# Substitutions in a nanobody against an SCP2 domain-containing protein

The target was an SCP2 domain-containing protein from Sulfurihydrogenibium.

Target sequence: MNQELHEIKSLIERINQEHISYLEGLNSKVLLEIHLKDGSSVFVEISKHGLKTVKPDLKKTIQNQVILSFKDLKKLIDNPSNILRFLTTGRVKVKGNIREIFEILENL

Starting nanobody, numbered sequentially: EVQLVESGGGLVQPGGSLRLSCAASGVSLNPLGVGWFRQAPGKGREFVATHLRINNKDRTNYADSVKGRFTISRDNAGNSVYLQMNSLRAEDTAVYYCLFVDDDDPPLGELVKYWGQGTQVTVSS

A model of the two together, with the target as the first chain:
Amino acid sequence: MNQELHEIKSLIERINQEHISYLEGLNSKVLLEIHLKDGSSVFVEISKHGLKTVKPDLKKTIQNQVILSFKDLKKLIDNPSNILRFLTTGRVKVKGNIREIFEILENL
Amino acid sequence: EVQLVESGGGLVQPGGSLRLSCAASGVSLNPLGVGWFRQAPGKGREFVATHLRINNKDRTNYADSVKGRFTISRDNAGNSVYLQMNSLRAEDTAVYYCLFVDDDDPPLGELVKYWGQGTQVTVSS
Repeated sequence: MNQELHEIKSLIERINQEHISYLEGLNSKVLLEIHLKDGSSVFVEISKHGLKTVKPDLKKTIQNQVILSFKDLKKLIDNPSNILRFLTTGRVKVKGNIREIFEILENL
Repeated sequence: EVQLVESGGGLVQPGGSLRLSCAASGVSLNPLGVGWFRQAPGKGREFVATHLRINNKDRTNYADSVKGRFTISRDNAGNSVYLQMNSLRAEDTAVYYCLFVDDDDPPLGELVKYWGQGTQVTVSS
């Protein structure tokens, strides 16, 4: 089993357990496209129903999207002040309402 | 049209201080985030500092090489950004560029950024 895929599933489970009250208050969704070291990608939807892995075809319907490596996702969760630095240096790509995206990411 | 003008650069001795300013025309801009980058001769443009404001909370981030010596700030109107540079070293010699980041709804992978023309900082013994 891919080690990063296992880590992503564990991270999703922990965020859902620790932040469910915040997530239930959301009025919008975010799609994370997470790039793994082996070149594969995992897609995670953040919504009022929590975080869950989803199929890539949701890129057509979800307005708020974030593309990053799993390594950088872990750094952002650990220190959210990195988000603007990562955006301006090209480590993270975003589409949609940037303020909504930043606020959601900061509270995970 | 947004125009960014940096000022405050110059020649300074090691250990000295400079305060850089960057003003944007158009008082209604109110950027999501602001920052400073620098480019030394023969090198790429490198990150120096960013300031992000969401929900009246300020978040700053600094390159390790400047942390503790440089302080980024912005005025409440959002049209000016500052970089206080203390304990300057020869390695800080570069052209410094200010950056404004708009909160418009961007196409995927395209962030709306405004760069200044740059101001030269030279630290020489």

All structures and binding effects here are computed predictions, and none is an experimental measurement.

## Round 1: L32->E

We begin in CDR1 with L32->E, which was predicted to diminish binding sharply. The leucine had rested against target I98, R99 and F102, whereas the glutamate variant could not be placed reliably. Even with an arginine nearby, this largely hydrophobic patch probably could not accommodate a carboxylate.

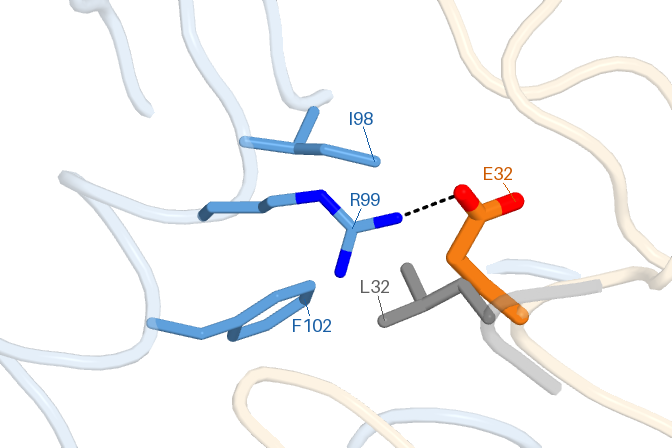
L32->E beside target I98, R99 and F102, with the old side chain gray, the new one orange and target residues blue. These views use one predicted model apiece and draw its polar contacts as dashes; some don't hold up in repeat predictions, and the text doesn't count them.

## Round 2: V34->A/I54->V/L108->V

This combination was predicted to boost binding and became the parent, the design on which further substitutions were made. Position 34 still only grazed target L84, position 54 stayed on target F102, and position 108 in CDR3 moved from target K95 to Q63.

Elsewhere, binder N30 gained a backbone hydrogen bond to target R99, while binder N61 and Y62 engaged target R85. Smaller side chains may have let the nanobody settle better, but we cannot credit any one substitution.

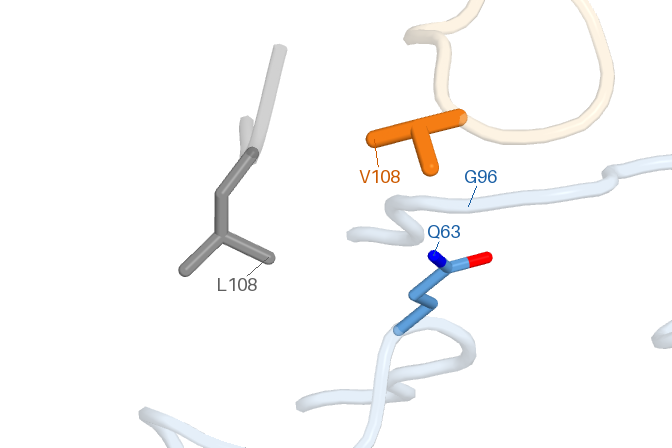
L108->V near target Q63 and G96, with the old binder overlaid on the new pose.

## Round 3: R53->H/P107->Q/G109->D

These substitutions were computed to be unfavorable. Position 53 remained marginal to target R99. In CDR3, however, P107 and G109 had formed main-chain hydrogen bonds with the backbone of target N97 and G96, respectively, and both bonds disappeared. Proline restricts a backbone and glycine permits unusual turns, so replacing them may have reshaped the loop.

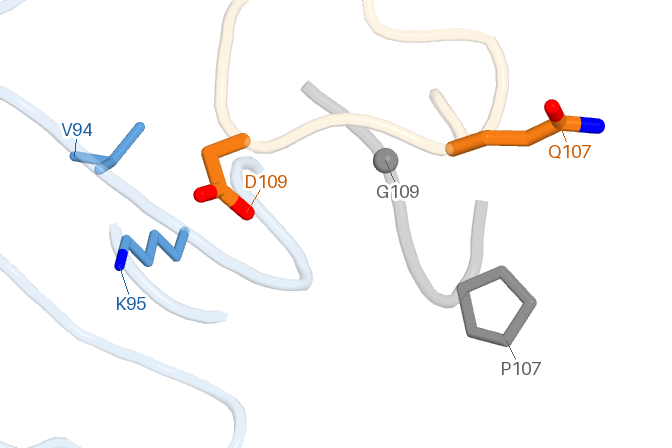
G109->D and P107->Q with target V94 and K95, the old binder overlaid on the new pose.

## Round 4: D103->V/E110->R/K113->M

This CDR3 variant was inferior by the score. V103 kept the aspartate's contact with target I98, position 110 remained peripheral, and M113 settled against target T88. Meanwhile, binder L32, N55 and Y62 lost interactions with target R99, E103 and R85, respectively. Removing acidic groups near a basic stretch of the target may have contributed.

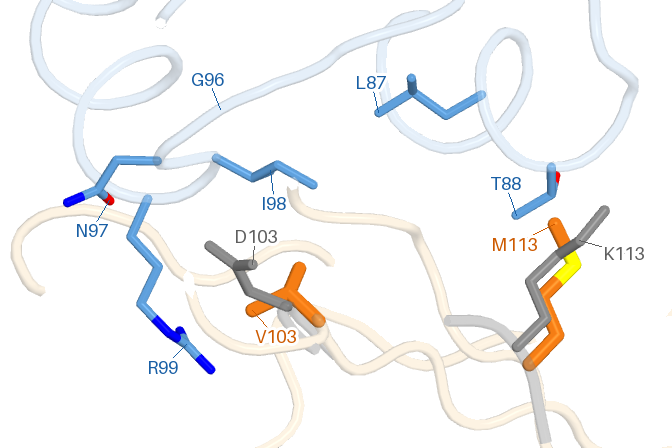
D103->V and K113->M with target L87, T88 and G96 through R99.

## Round 5: T50->S

The CDR2 substitution T50->S was predicted to bind more weakly. Serine still touched target L84, but binder N61 lost its packing against target R85, and binder Y62 its backbone hydrogen bond there. Threonine's extra methyl group plausibly helped seat this face of the nanobody.

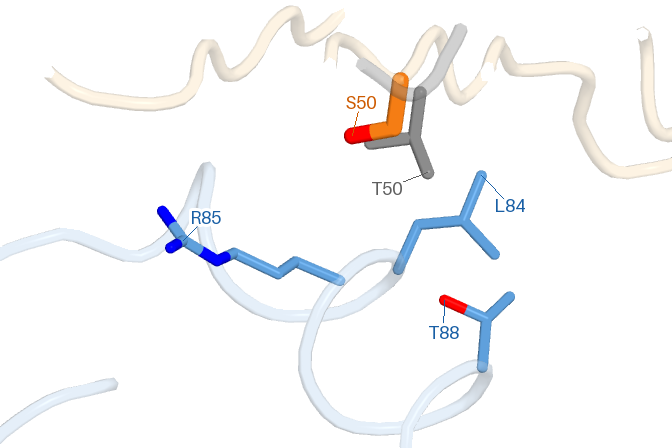
T50->S near target L84, R85 and T88.

## Round 6: K57->G

K57->G, also in CDR2, was predicted to be damaging. Neither residue made lasting contact with the target, yet binder N61 and Y62 let go of target R85. Local contacts do not explain this, although glycine may have loosened the loop.

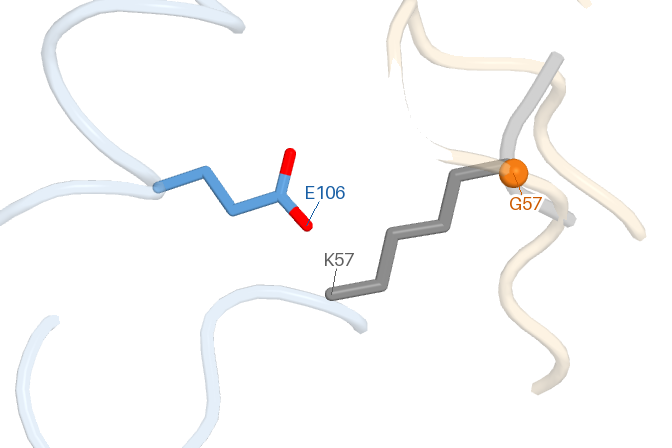
K57->G with target E106.

## Round 7: D103->Y

Placing tyrosine at CDR3 position 103 was computed to be strongly unfavorable. Where aspartate had touched target I98, tyrosine also lay against G96 and N97 and hydrogen-bonded to their backbone. Binder K113 gained a hold on target T88 as well.

But binder L32, F37 and N61 lost packing against target R99, T89 and R85, respectively. The ring may have gained local contacts by displacing the wider interface.

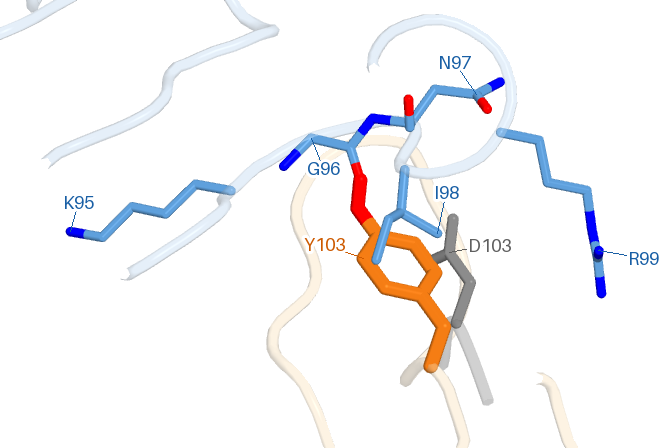
D103->Y beside target K95 through R99.

## Round 8: G33->W/T50->I/R59->Q

This set was predicted to diminish binding greatly, and no trustworthy complex emerged. In the parent, G33 and T50 lay by target L84, and R59 formed a salt bridge with target E106. Crowding around that leucine and loss of the charge pair are both plausible causes.

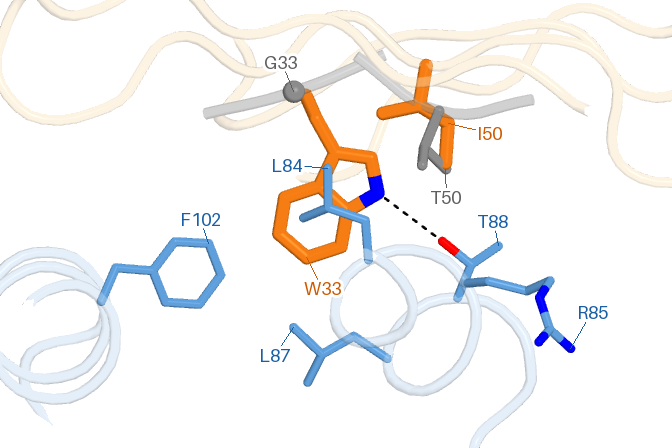
G33->W and T50->I with target L84, R85, L87, T88 and F102.

## Round 9: L32->W/A34->G/R53->S

The model predicted weaker binding for this variant. W32 reached beyond target R99 and F102 to I83, L84, L87 and I98, while positions 34 and 53 contributed little before or after. Binder D102 lost its salt bridge to target R99, and binder D103 left target I98. The bulky indole perhaps pushed CDR3 aside, though it was not tested alone.

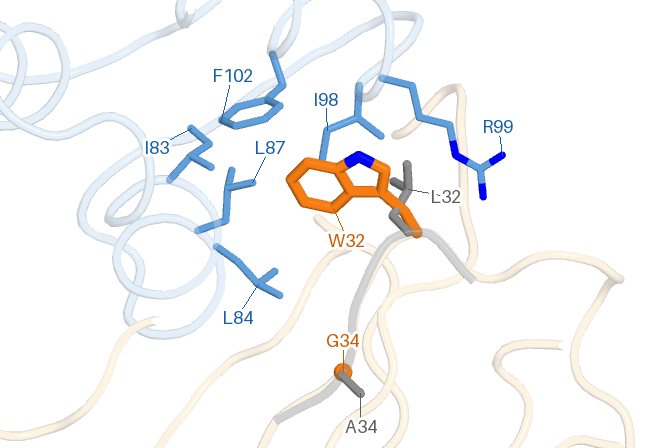
L32->W and A34->G among target I83, L84, L87, I98, R99 and F102.

## Round 10: V54->I/N55->H/K57->M

These CDR2 substitutions were inferior to the parent by the score. Restoring isoleucine extended position 54 from target F102 to E103 and E106, and M57 brushed target E106. H55 leaned on target E103 but lacked the asparagine's hydrogen bond, and binder N61 and Y62 lost interactions with target R85. The added packing apparently did not repay those losses.

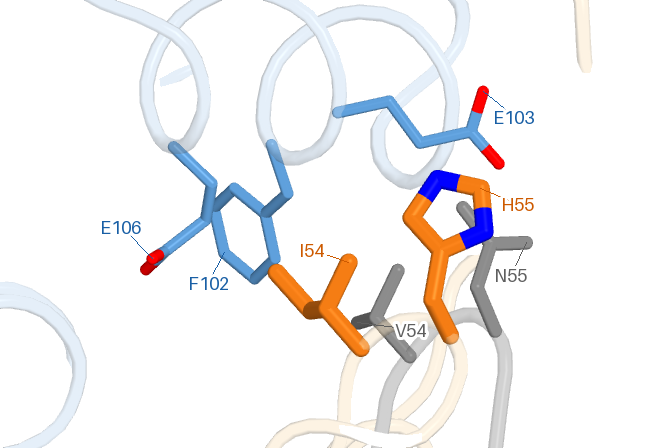
V54->I and N55->H beside target F102, E103 and E106.

## Round 11: L52->V

Shortening this CDR2 side chain was computed to be unfavorable. Valine still met target L84 and F102, but binder N61 and Y62 again lost contacts with target R85. A smaller residue probably filled the space between the target's helices less well.

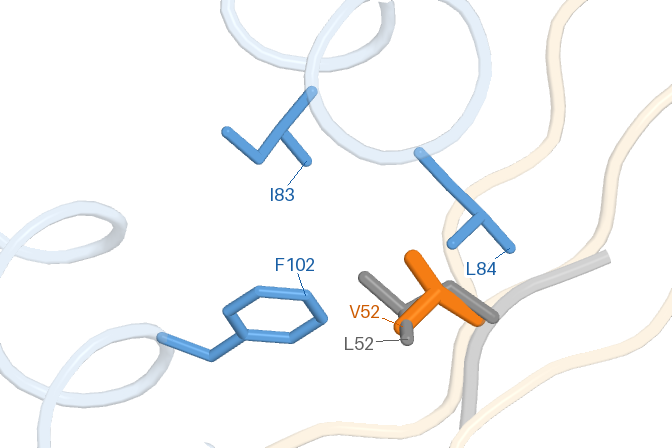
L52->V with target I83, L84 and F102.

## Round 12: L111->Q

L111->Q in CDR3 was predicted to be advantageous and gave us a new parent. Leucine had packed against target L87, whereas glutamine found no consistent partner.

Binder D103 shifted from target I98 to R99, binder P106 met target I98, and binder D102 lost its salt bridge. Binder N55 now hydrogen-bonded to the backbone of target E103. The loop seems to have rearranged, but these exchanges do not clearly explain the gain.

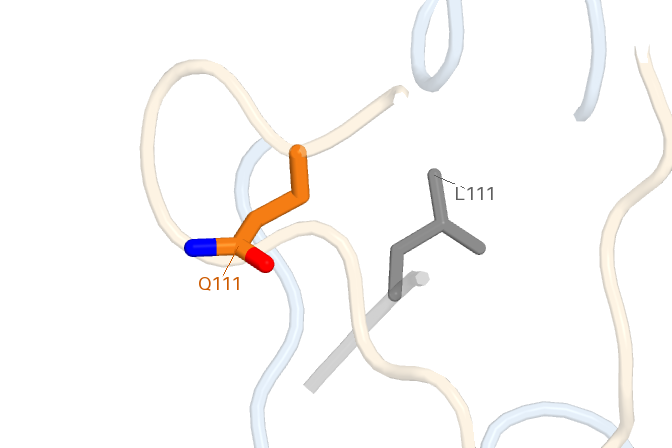
L111->Q, with the old binder overlaid on the new pose and no target residue close enough to draw.

## Round 13: T50->V/V101->Y/D104->T

This combination was predicted to be severely damaging. V50 stayed on target L84, and position 104 remained out of contact. In CDR3, Y101 extended from target L84 to L87 and hydrogen-bonded to the backbone of target T88.

However, binder F47, N55 and N61 lost interactions with target T89, E103 and R85, respectively. The larger ring may have wedged the surfaces apart, although the missing threonine hydroxyl could also have mattered.

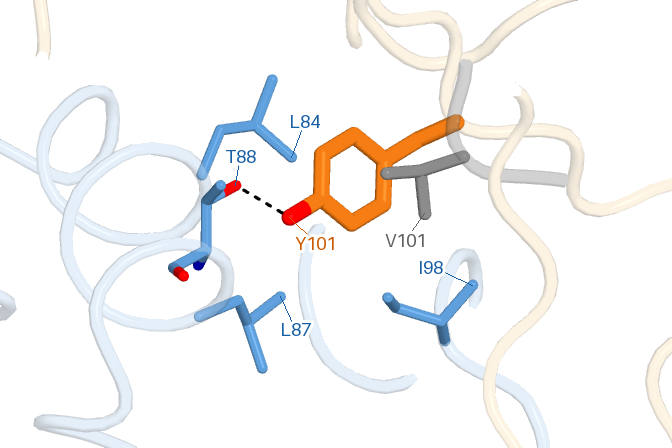
V101->Y against target L84, L87, T88 and I98.

## Round 14: L52->Y

With L52->Y, the nanobody was predicted to bind more tightly, and this became the parent. Tyrosine kept the leucine's contacts with target L84 and F102 and added S81, I83 and E106. It also hydrogen-bonded to target E106 and the backbone of target P80.

Compare this with valine at the same position. The site appeared to have room for a ring, with polar partners at its edge for a hydroxyl.

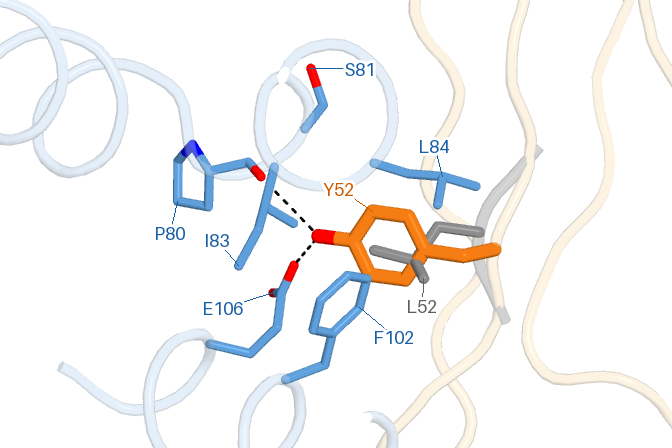
L52->Y among target P80, S81, I83, L84, F102 and E106.

## Round 15: G109->S

G109->S was predicted to be tolerated, with essentially no change, so the parent stayed. In this background neither residue contacted the target consistently, which may be why a small polar side chain mattered so little.

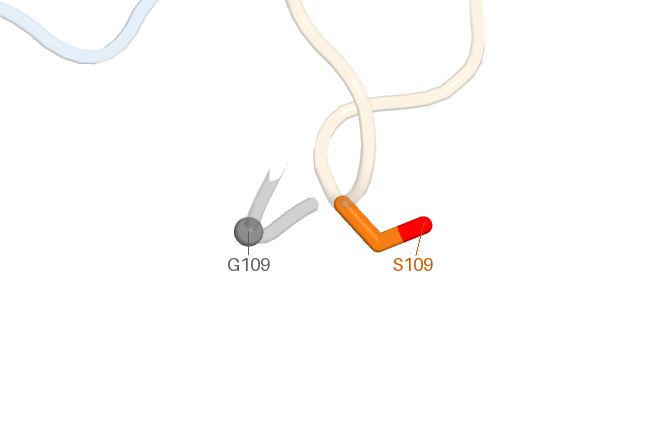
G109->S, with the old binder overlaid on the new pose and no target residue near enough to show.

## Round 16: G33->R/Y52->F/L99->I

This variant was far inferior by the score and had no dependable docked structure. Phenylalanine removed the hydroxyl that had bonded to target P80 and E106, and isoleucine reshaped a side chain that had rested on target T88. Arginine added bulk and charge beside target L84. As in round 8, crowding at binder position 33 is a suspect, but it was not isolated.

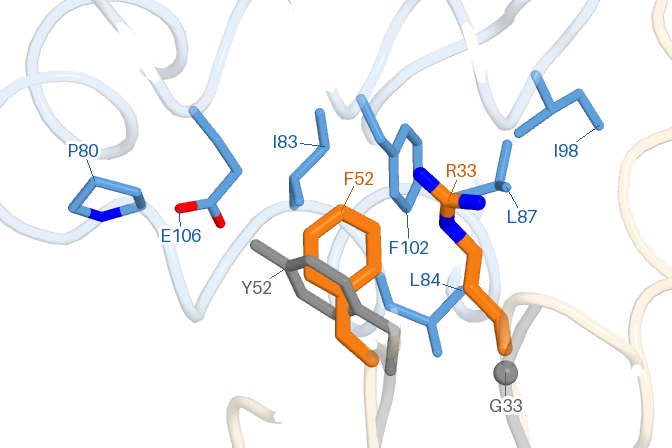
Y52->F and G33->R laid onto the earlier pose, near target P80, I83, L84, F102 and E106.

## Round 17: T50->F/N55->Y/V112->S

Together these were computed to be highly unfavorable, leaving the binding mode uncertain. The parent's T50, N55 and V112 had contacted target L84, E103 and T88, respectively. The aromatic replacements may have been too large, while serine offered less nonpolar surface.

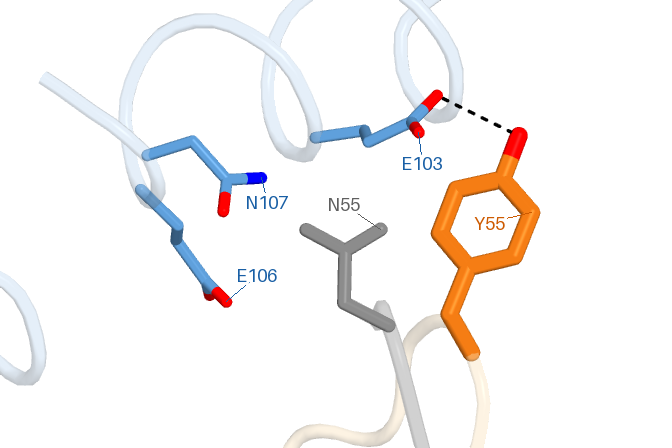
N55->Y near target E103, E106 and N107.

## Round 18: N30->D/Q111->I/K113->M

This set was predicted to boost binding and was carried forward. In CDR1, D30 kept the backbone hydrogen bond to target R99 and added a salt bridge. Q111, which in this parent lay against target L87 and K93, gave way to an isoleucine on L87 and I98. M113 reached target T88, where lysine had made no stable contact.

Binder P107 and G109 regained their backbone bonds to the target, although binder Y52 lost target E106 and binder L32 lost target F102. Matching charge and nonpolar surface probably helped, but the credit belongs to the set. Recall that K113->M also appeared in the unfavorable round 4.

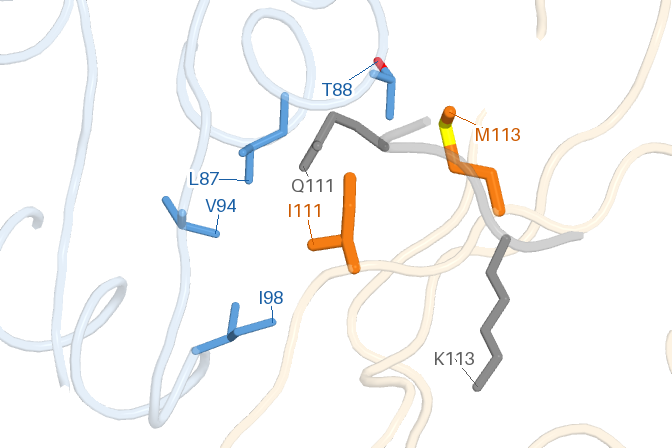
Q111->I and K113->M with target L87, T88, V94 and I98, the old binder overlaid on the new pose.

## Round 19: P31->A/R59->S/D103->H

These substitutions were predicted to diminish binding. Position 31 still only skimmed target R99. S59 touched target S81 but gave up the arginine's salt bridge to target E106, and H103 largely lost the packing on target I98. Binder Y52 recovered target E106, while binder P107 lost its bond to target N97. Weaker charge complementarity is one plausible explanation.

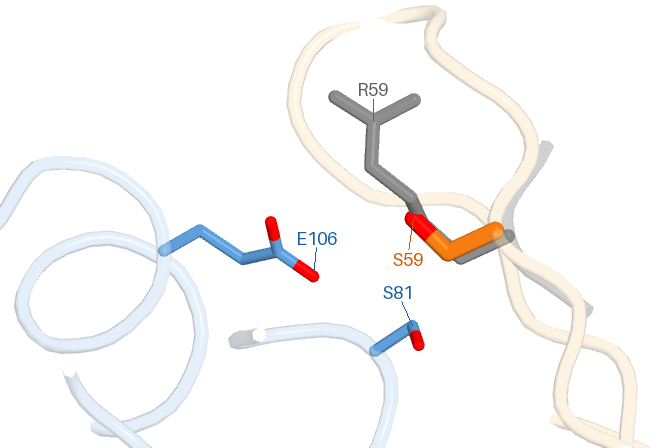
R59->S with target S81 and E106.

## What this target wants from a binder

The best design came from round 18. It carried N30->D/V34->A/L52->Y/I54->V/L108->V/L111->I/K113->M relative to the start, and was predicted to bind far more tightly, with a confidently modelled interface.

Final sequence: EVQLVESGGGLVQPGGSLRLSCAASGVSLDPLGAGWFRQAPGKGREFVATHYRVNNKDRTNYADSVKGRFTISRDNAGNSVYLQMNSLRAEDTAVYYCLFVDDDDPPVGEIVMYWGQGTQVTVSS

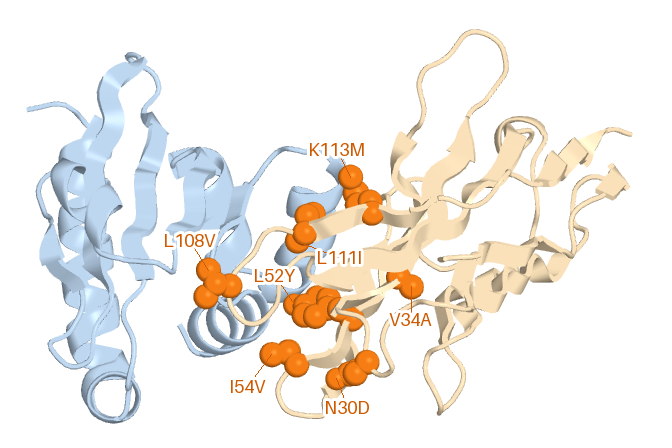
The final complex, with the target pale blue, the binder pale orange and side chains differing from the start as orange spheres.

The predictions favored well-fitted packing around target L84, I98 and F102, supplied by binder L32, T50, V54, V101 and especially Y52, with its ring and hydroxyl. Binder F37, L99 and M113 covered target T88. Position 111 was less clear-cut, since glutamine beat leucine and isoleucine arrived with other substitutions.

Around that core, the favored design paired acidic binder D30 and D102 with target R99, and basic binder R59 with target E106. It also kept framework N61 and Y62 on target R85, and the backbone of binder P107 and G109 against target N97 and G96.

The predictions argued against glutamate at binder position 32, smaller residues at 50 and 52, glycine at 57 and tyrosine at 103. Bulk at 33, 50 or 101 was suspect too, though tested only in combinations. Above all, they gave little reward for extra local contacts that came at the expense of the surrounding interface.